# Designing a minibinder for a Trueperaceae tetratricopeptide repeat protein

Target, a tetratricopeptide repeat protein from Trueperaceae: MQELLYEAARHYKRGKALFERGDLRGALLAYSEALRDLHAVEPQRMRDVLLAQVYLSRYQVAIKVEPKTAGSDLRQGYAYARTTKEPMLRELAEQLWEALHRQVAGKTR

Starting binder: MSERLREAAYSLLMSLLFIIFRFLDNDELDDKLFEILNSEEIDIDEVLELAREVVRTIRREFPPDDPEGKRAIRVIKEKYRELERARR

The predicted pose of the binder on its target:
Amino acid sequence: MQELLYEAARHYKRGKALFERGDLRGALLAYSEALRDLHAVEPQRMRDVLLAQVYLSRYQVAIKVEPKTAGSDLRQGYAYARTTKEPMLRELAEQLWEALHRQVAGKTR
Amino acid sequence: MSERLREAAYSLLMSLLFIIFRFLDNDELDDKLFEILNSEEIDIDEVLELAREVVRTIRREFPPDDPEGKRAIRVIKEKYRELERARR
């Protein structure tokens, strides 16, 4: 449904704006609304690209707010990024995975 | 249109979607992207024009040596050339 894809994109942009302002919980809610819309769309490449983008973005907020549950978002975003074959999206997913690994290693500071 | 041409156009569109929403905050690009996506069939010339507009926007808004901007432009240009080749 093109209307759901458009609405999800609007929620994603709102989530980004809220995150940039430091409203972390508002960003989580907006991203969650985008995911709800996207999961109602029939499987297709565009939906999967947006799903990956939103999950990876929600992960970046969730790690700051509820780190114990954030891993699910990263795993979901990574999985969708792989299915899309979009190089920059896959690179983002890899970067976030490596950054998490670096943080664990950096704990010995 | 041929399957190869359609795939090349859609592949470029998906990269543009990612780049526009991840790195750019530009209502005009958003509107153009969805105008193309709402069409019953992909207009190749509109996809190519959107790609040029996105590249120009990155060059305007990003530092010239920014690695993410450079990577985005490289991906767009590679897929742009693939689409042109498929259309011939």

All structures and binding effects here are computational predictions, not experimental measurements.

## Leu17Arg, Phe21His, Phe23Trp, Leu24Phe

Q: In binder helix 1, Leu17 packs against target Met46, Val49 and Leu50, Phe21 against Ala9, Tyr12 and Leu50, and Phe23 against Met88. Loop residue Leu24 grazes target Lys16. With only these changes to the starting sequence, would predicted binding stay the same?

A: No, it would fall sharply. Arg17 and His21 both lose target Leu50, His21 also loses Ala9, and Trp23 leaves Met88. Polar side chains probably suit this hydrophobic patch poorly.

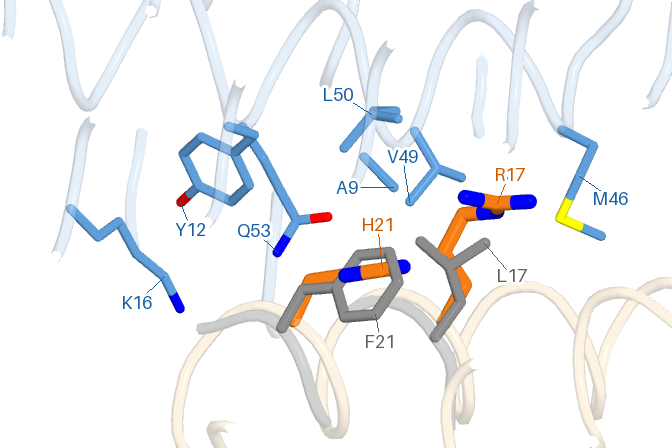
Phe21His and Leu17Arg near target Tyr12, Met46 and Leu50, with old side chains gray, new ones orange and target residues blue. These views use one predicted model apiece and draw its polar contacts as dashes; some don't hold up in repeat predictions, and the text doesn't count them.

## Leu17Val, Phe21Glu, Ala72Ile

Q: Binder Leu17 and Phe21 share target Leu50, while Ala72 in helix 4 rests on target Met88. Do these changes improve the predicted fit?

A: No, predicted binding worsens. Val17 keeps its partners and Glu21 forms a salt bridge with target Lys13, but Glu21 loses Ala9 and Ile72 only brushes Met88. The new charge pair may not offset the lost packing.

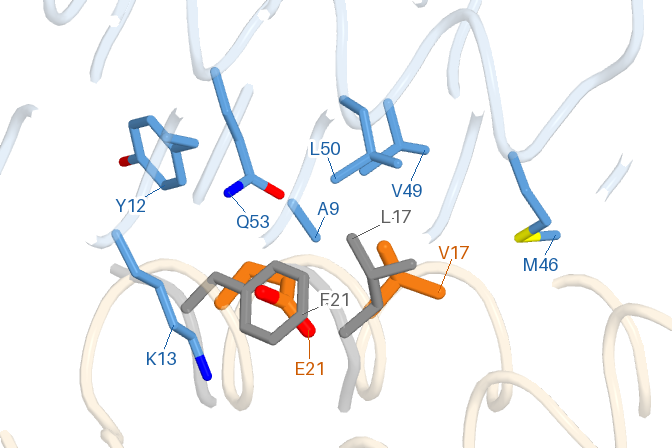
Phe21Glu and Leu17Val near target Tyr12, Lys13 and Leu50.

## Leu37Glu, Glu68Asp, Ala72Val

Q: Leu37 in binder helix 2 touches target Met46 and makes a backbone hydrogen bond with Gln2. Binder Glu68 skims target Met88, which Ala72 packs against. How would these changes affect engagement?

A: Predicted engagement weakens. Glu37 bonds to target Gln44 instead of Gln2, Asp68 has no lasting contact, and Val72 scarcely reaches Met88. A charge beside hydrophobic Met46 may be costly.

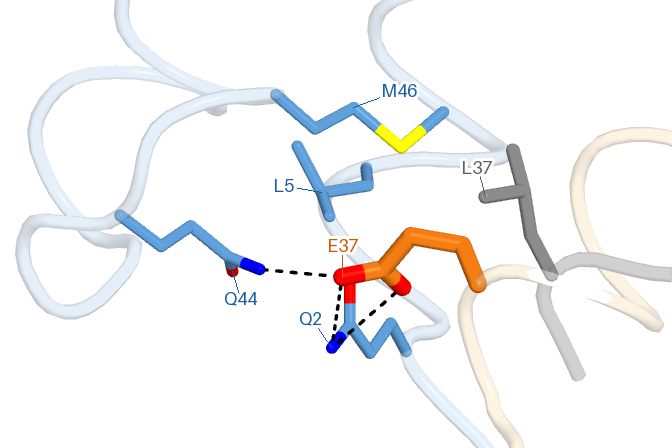
Leu37Glu near target Gln2, Gln44 and Met46.

## Glu7Pro, Glu68Gln, Ala72Tyr, Val75Ile

Q: Binder Glu7 forms a salt bridge with target Arg45. In helix 4, Glu68, Ala72 and Val75 border target Met88, and Val75 also touches Pro87. Claim: this variant binds better than the parent sequence. Agree or disagree?

A: Disagree; it is predicted to bind far worse. Tyr72 and Ile75 keep target Met88, but the Pro87 contact and Arg45 salt bridge vanish. Proline may also distort helix 1.

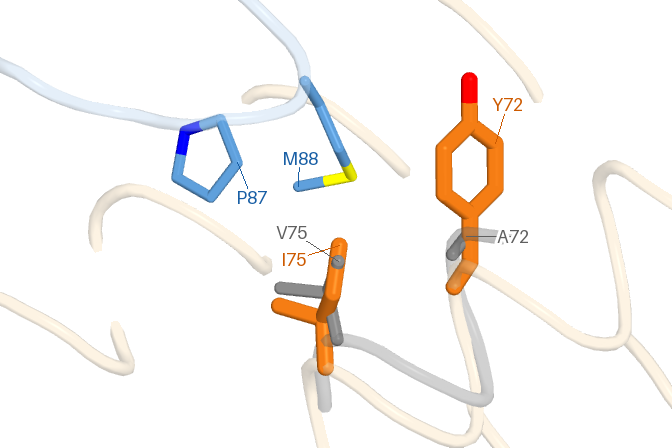
Val75Ile and Ala72Tyr beside target Pro87 and Met88.

## Tyr10Phe, Leu17Arg, Leu37Ile, Ala72Gly

Q: Binder Tyr10 packs on target Arg45 and hydrogen-bonds to Met46's backbone. Binder Leu17 and Leu37 touch target Met46, and Ala72 touches Met88. Do these changes weaken the interaction?

A: Yes, severely in the prediction, which finds no reliable bound arrangement. Charged Arg17 on a hydrophobic surface is again a suspect, though contacts cannot confirm it.

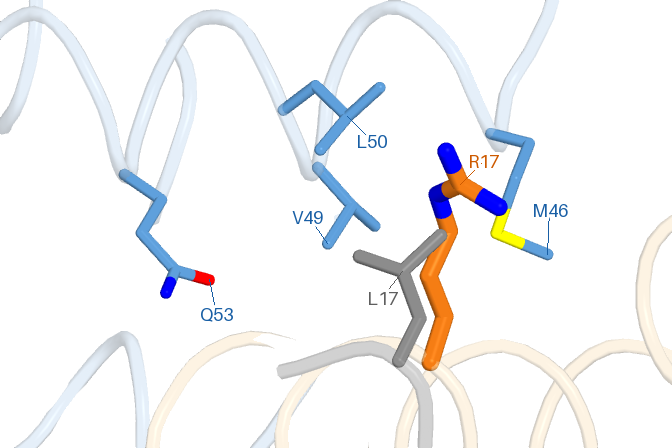
Leu17Arg near target Met46, Val49 and Leu50.

## Met14Leu, Arg22Pro, Ala72Tyr, Val75Leu

Q: In binder helix 1, Met14 touches target Arg45, Met46 and Glu86, while Arg22 meets Lys16 and Leu92. Binder Ala72 and Val75 cover target Met88. Would binding hold steady with these changes alone?

A: No, predicted binding would drop steeply, and the binder's placement becomes uncertain. Pro22 may disrupt the main binding helix.

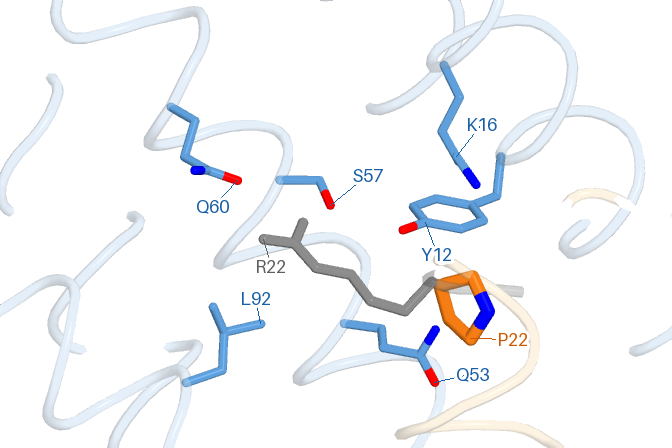
Arg22Pro, overlaid on the parent's pose, near target Lys16 and Leu92.

## Ser11Asn, Ser15Phe, Phe18Leu, Asp27Glu

Q: Binder Ser11 grazes target Glu86, and Ser15 hydrogen-bonds to it. Binder Phe18 packs against target Gln53, Met88, Leu89 and Leu92, while Asp27 pairs with Lys13. Do these changes improve complementarity?

A: No, predicted binding is much worse. Asn11 bonds to target Arg45, but Phe15 trades the Glu86 bonds for Met88 packing, Leu18 shifts to Val49, Glu86 and Leu89, and Glu27 loses Lys13. The lost polar pairings probably contribute.

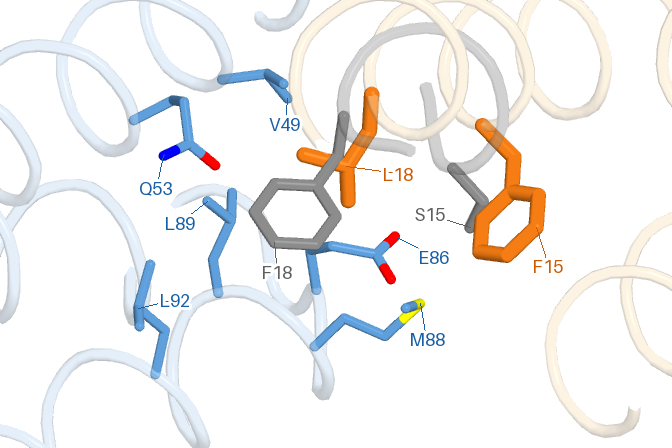
Phe18Leu and Ser15Phe near target Glu86, Met88 and Leu89.

## Arg22Lys, Asp30Glu, Asn38Gly

Q: Binder Arg22 makes a backbone hydrogen bond with target Lys16 and touches Leu92. In helix 2, Asp30 pairs with target Lys13 and Asn38 skims Gln2. How would these changes alter engagement?

A: Predicted engagement strengthens, and this variant becomes the parent sequence. Lys22 keeps the backbone bond but loses target Leu92. The longer Glu30 bridges both target Arg10 and Lys13, and binder Asp31 bonds to target Tyr6. These additions may explain the gain, though no change is tested alone.

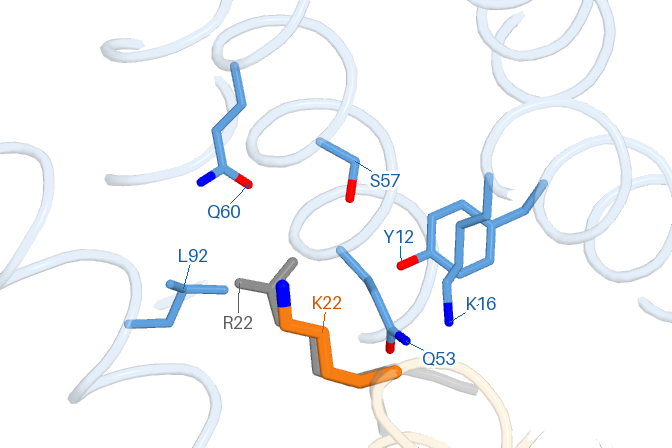
Arg22Lys near target Lys16, Gln53 and Leu92.

## Phe21His, Ala72Leu, Val75Ile

Q: Binder Phe21 now packs on target Ala9 and Tyr12, Ala72 on Met88, and Val75 on Pro87 and Met88. Claim: this variant outperforms the parent sequence. Agree or disagree?

A: Disagree; predicted binding is far poorer. His21 bonds to target Gln53 but loses Ala9, Leu72 hardly touches Met88, and Ile75 loses Pro87. Extra bulk may keep helix 4 from seating closely.

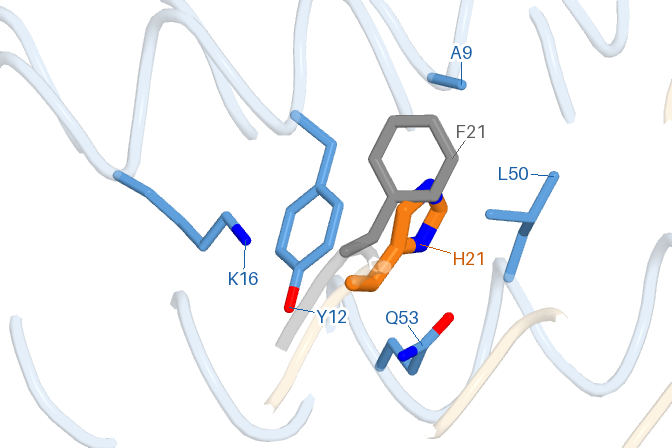
Phe21His near target Ala9, Tyr12 and Gln53.

## Glu7Pro, Glu30Tyr, Arg71Trp

Q: Binder Glu7 forms a salt bridge with target Arg45, Glu30 with Arg10 and Lys13, and Arg71 in helix 4 with Glu91. Do these changes weaken the interaction?

A: Yes, the predicted loss is large. Tyr30 packs on target Ala9, and Trp71 on Pro87, Met88 and Glu91, but those salt bridges all disappear. Aromatic packing apparently cannot make up for that and the proline.

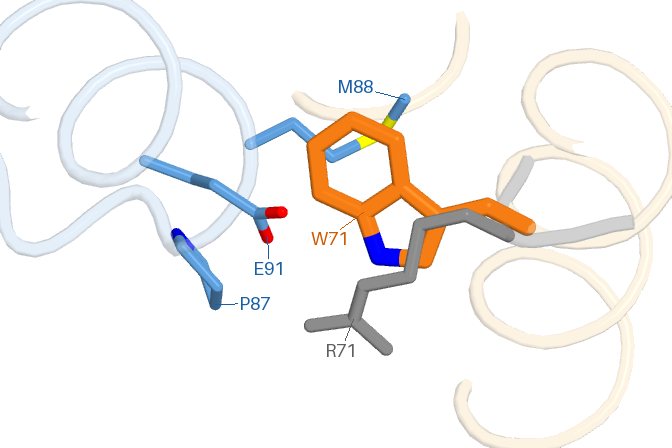
Arg71Trp beside target Pro87, Met88 and Glu91.

## Tyr10Glu, Ser11Lys, Val75Ala, Lys79Met

Q: Binder Tyr10 and Ser11 lie by target Arg45. In helix 4, Val75 covers target Pro87 and Met88, and Lys79 pairs with Glu86. If only these changed, would binding stay level?

A: No, predicted binding would decline greatly. Glu10 pairs with target Arg45, but Lys11 and Met79 make no lasting contact, and Ala75 loses Pro87. A looser hold around target Glu86 is a plausible cause.

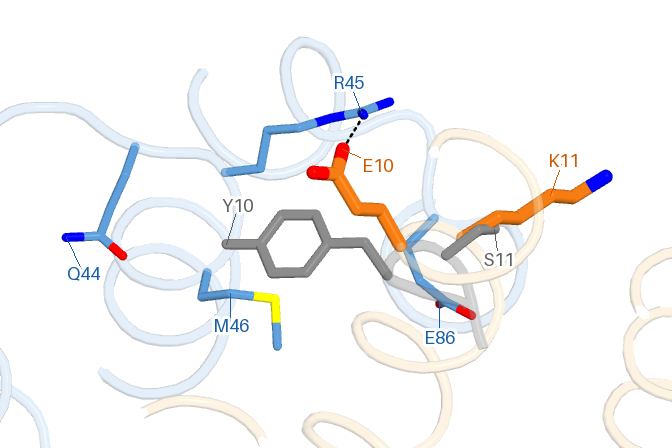
Tyr10Glu and Ser11Lys near target Arg45, Met46 and Glu86.

## Phe18Tyr, Gly38Ser, Glu68Asp

Q: Binder Phe18 packs against target Gln53, Met88 and Leu89, while Gly38 and Glu68 only brush Gln2 and Met88, respectively. Do these changes improve the fit?

A: No, predicted binding is about unchanged, so the parent sequence stays. The contacts persist, probably because Tyr18 preserves the ring and the other positions are peripheral.

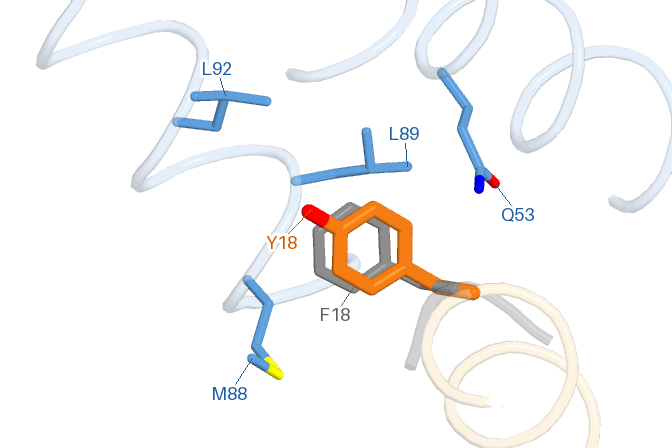
Phe18Tyr near target Gln53, Met88 and Leu89.

## Ser15Tyr, Phe23Trp, Asp27Trp, Phe34Ala

Q: Binder Ser15 bonds to target Glu86, Phe23 touches Met88, and Asp27 pairs with Lys13. Phe34 in helix 2 covers target Leu5, Tyr6, Ala9 and Met46. What would these changes do to engagement?

A: Predicted engagement weakens drastically, with no dependable docking position. Ala34 likely leaves a hydrophobic gap, while the new rings may crowd their sites.

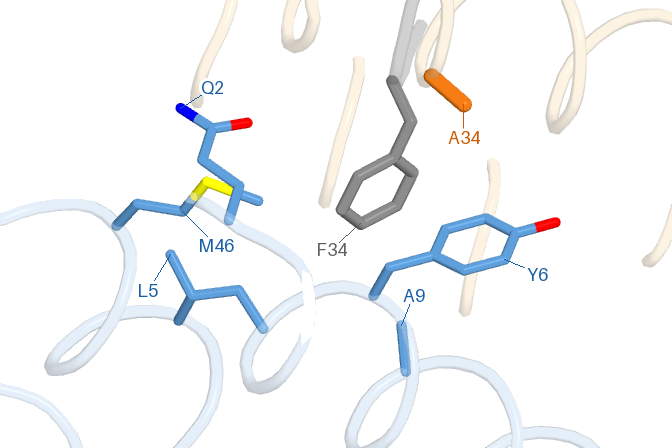
Phe34Ala, overlaid on the parent's pose, near target Leu5, Tyr6, Ala9 and Met46.

## Tyr10His, Ser15Val, Phe18Trp, Glu68Asp

Q: Binder Tyr10 meets target Arg45 and Met46, Ser15 bonds to Glu86, Phe18 packs on Gln53, Met88 and Leu89, and Glu68 skims Met88. Claim: this variant is the better binder. Agree or disagree?

A: Disagree; it is predicted to be far worse, and its bound position is unresolved. Val15 lacks serine's hydroxyl and Trp18 may be too large, but both explanations are tentative.

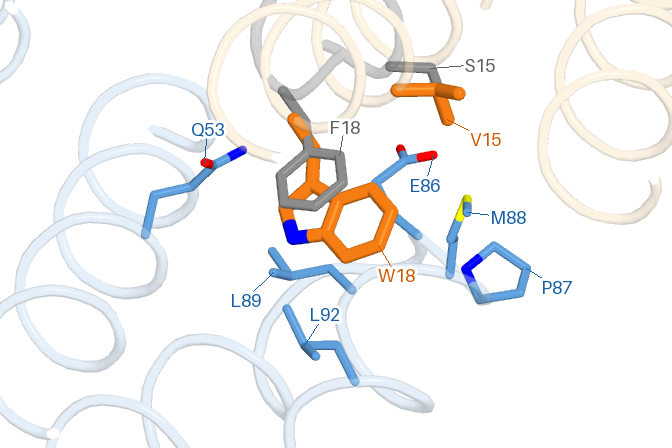
Phe18Trp and Ser15Val near target Glu86, Met88 and Leu89.

## Tyr10Met, Phe18Tyr, Phe21Leu, Arg74Glu

Q: Binder Tyr10 contacts target Arg45 and Met46, Phe18 lies on Gln53, Met88 and Leu89, and Phe21 on Ala9 and Tyr12. Arg74 in helix 4 has no lasting target contact. Do these changes weaken the interaction?

A: No, the predicted interaction tightens, making this the new parent sequence. Leu21 keeps target Ala9 and Tyr12 and adds Lys13, Tyr18 keeps its partners, and binder Lys79 gains target Pro87. Met10 only grazes target Arg45, so Tyr10's hydrogen bond seems dispensable, and Glu74 stays uninvolved. Compact, hydrophobic Leu21 may help, but the contacts do not fully explain the gain.

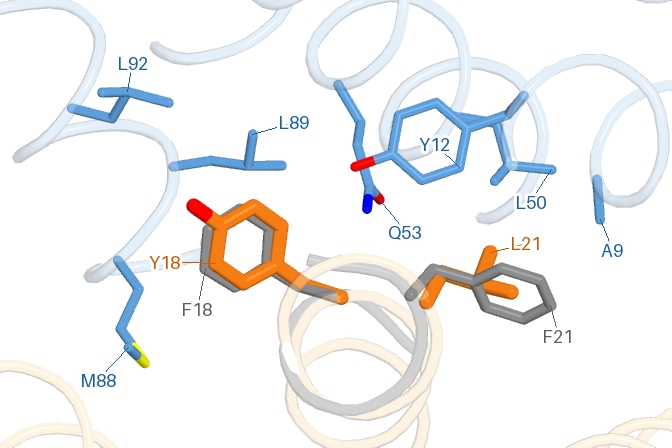
Phe21Leu and Phe18Tyr near target Ala9, Tyr12, Gln53 and Met88.

## Ser15Leu, Phe23Tyr, Lys79Gln

Q: Binder Ser15 hydrogen-bonds to target Glu86, Lys79 forms a salt bridge with it, and Phe23 touches Met88. Would binding be the same with just these changes?

A: No, predicted binding would decrease. Leu15 packs on target Glu86 and Met88, while Tyr23 only skims Met88 and Gln79 only skims Pro87. Glu86 loses these polar partners, a likely penalty.

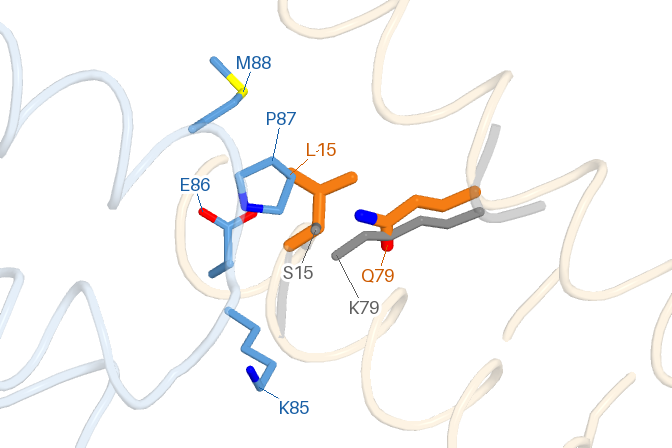
Ser15Leu and Lys79Gln near target Glu86, Pro87 and Met88.

## Leu17Val, Glu30Gln, Phe34Glu

Q: Binder Leu17 covers target Met46, Val49 and Leu50, Glu30 pairs with Lys13, and Phe34 packs on Leu5, Tyr6, Ala9 and Met46. Do these changes improve complementarity?

A: No, predicted binding worsens greatly. Val17 loses target Val49, Gln30 loses the salt bridge, and Glu34 touches only Tyr6 and Arg10. Replacing a hydrophobic anchor with a charge probably contributes.

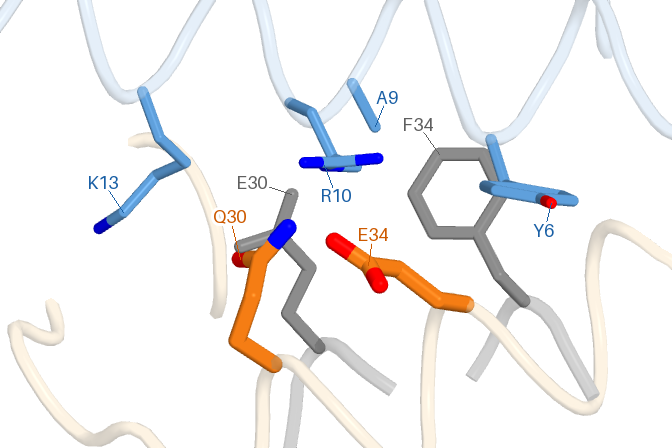
Phe34Glu and Glu30Gln near target Tyr6, Arg10 and Lys13, with the old binder overlaid on the new pose.

## What this target wants from a binder

The best design carries Tyr10Met, Phe18Tyr, Phe21Leu, Arg22Lys, Asp30Glu, Asn38Gly and Arg74Glu. It is predicted to bind better than the starting binder, with a confidently modelled interface.

Final binder: MSERLREAAMSLLMSLLYIILKFLDNDELEDKLFEILGSEEIDIDEVLELAREVVRTIRREFPPDDPEGKRAIEVIKEKYRELERARR

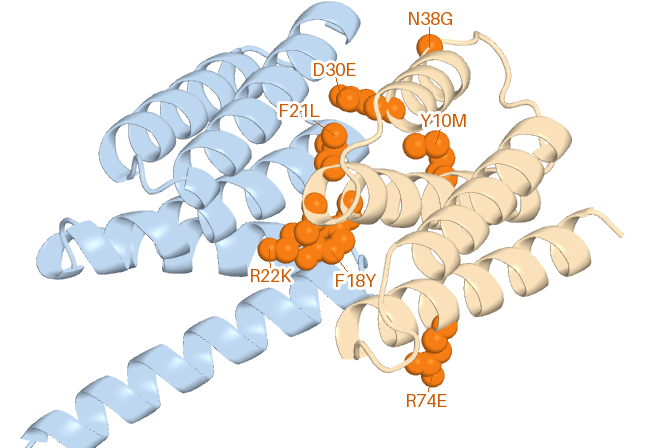
The final complex, with the target pale blue, the binder pale orange and side chains that differ from the start as orange spheres.

The predictions favor a hydrophobic center: binder Met14 and Leu17 over target Met46 and Val49, Leu21 or Phe21 against Ala9 and Tyr12, and Phe34 across Leu5, Tyr6, Ala9 and Met46. Around target Met88, they favor Phe or Tyr at binder position 18, together with Ile19, Phe23 and compact Ala72 and Val75.

They also favor matched polar partners: binder Ser15 and Lys79 for target Glu86, Glu7 for Arg45, Asp27 and Glu30 for Lys13, and Arg71 for Glu91.

The predictions argue against helix 1 prolines, polar replacements at binder positions 17, 21 and 34, replacing Ser15, and extra bulk at 72 or 75. Because every variant combines changes, these single-position preferences remain inferences.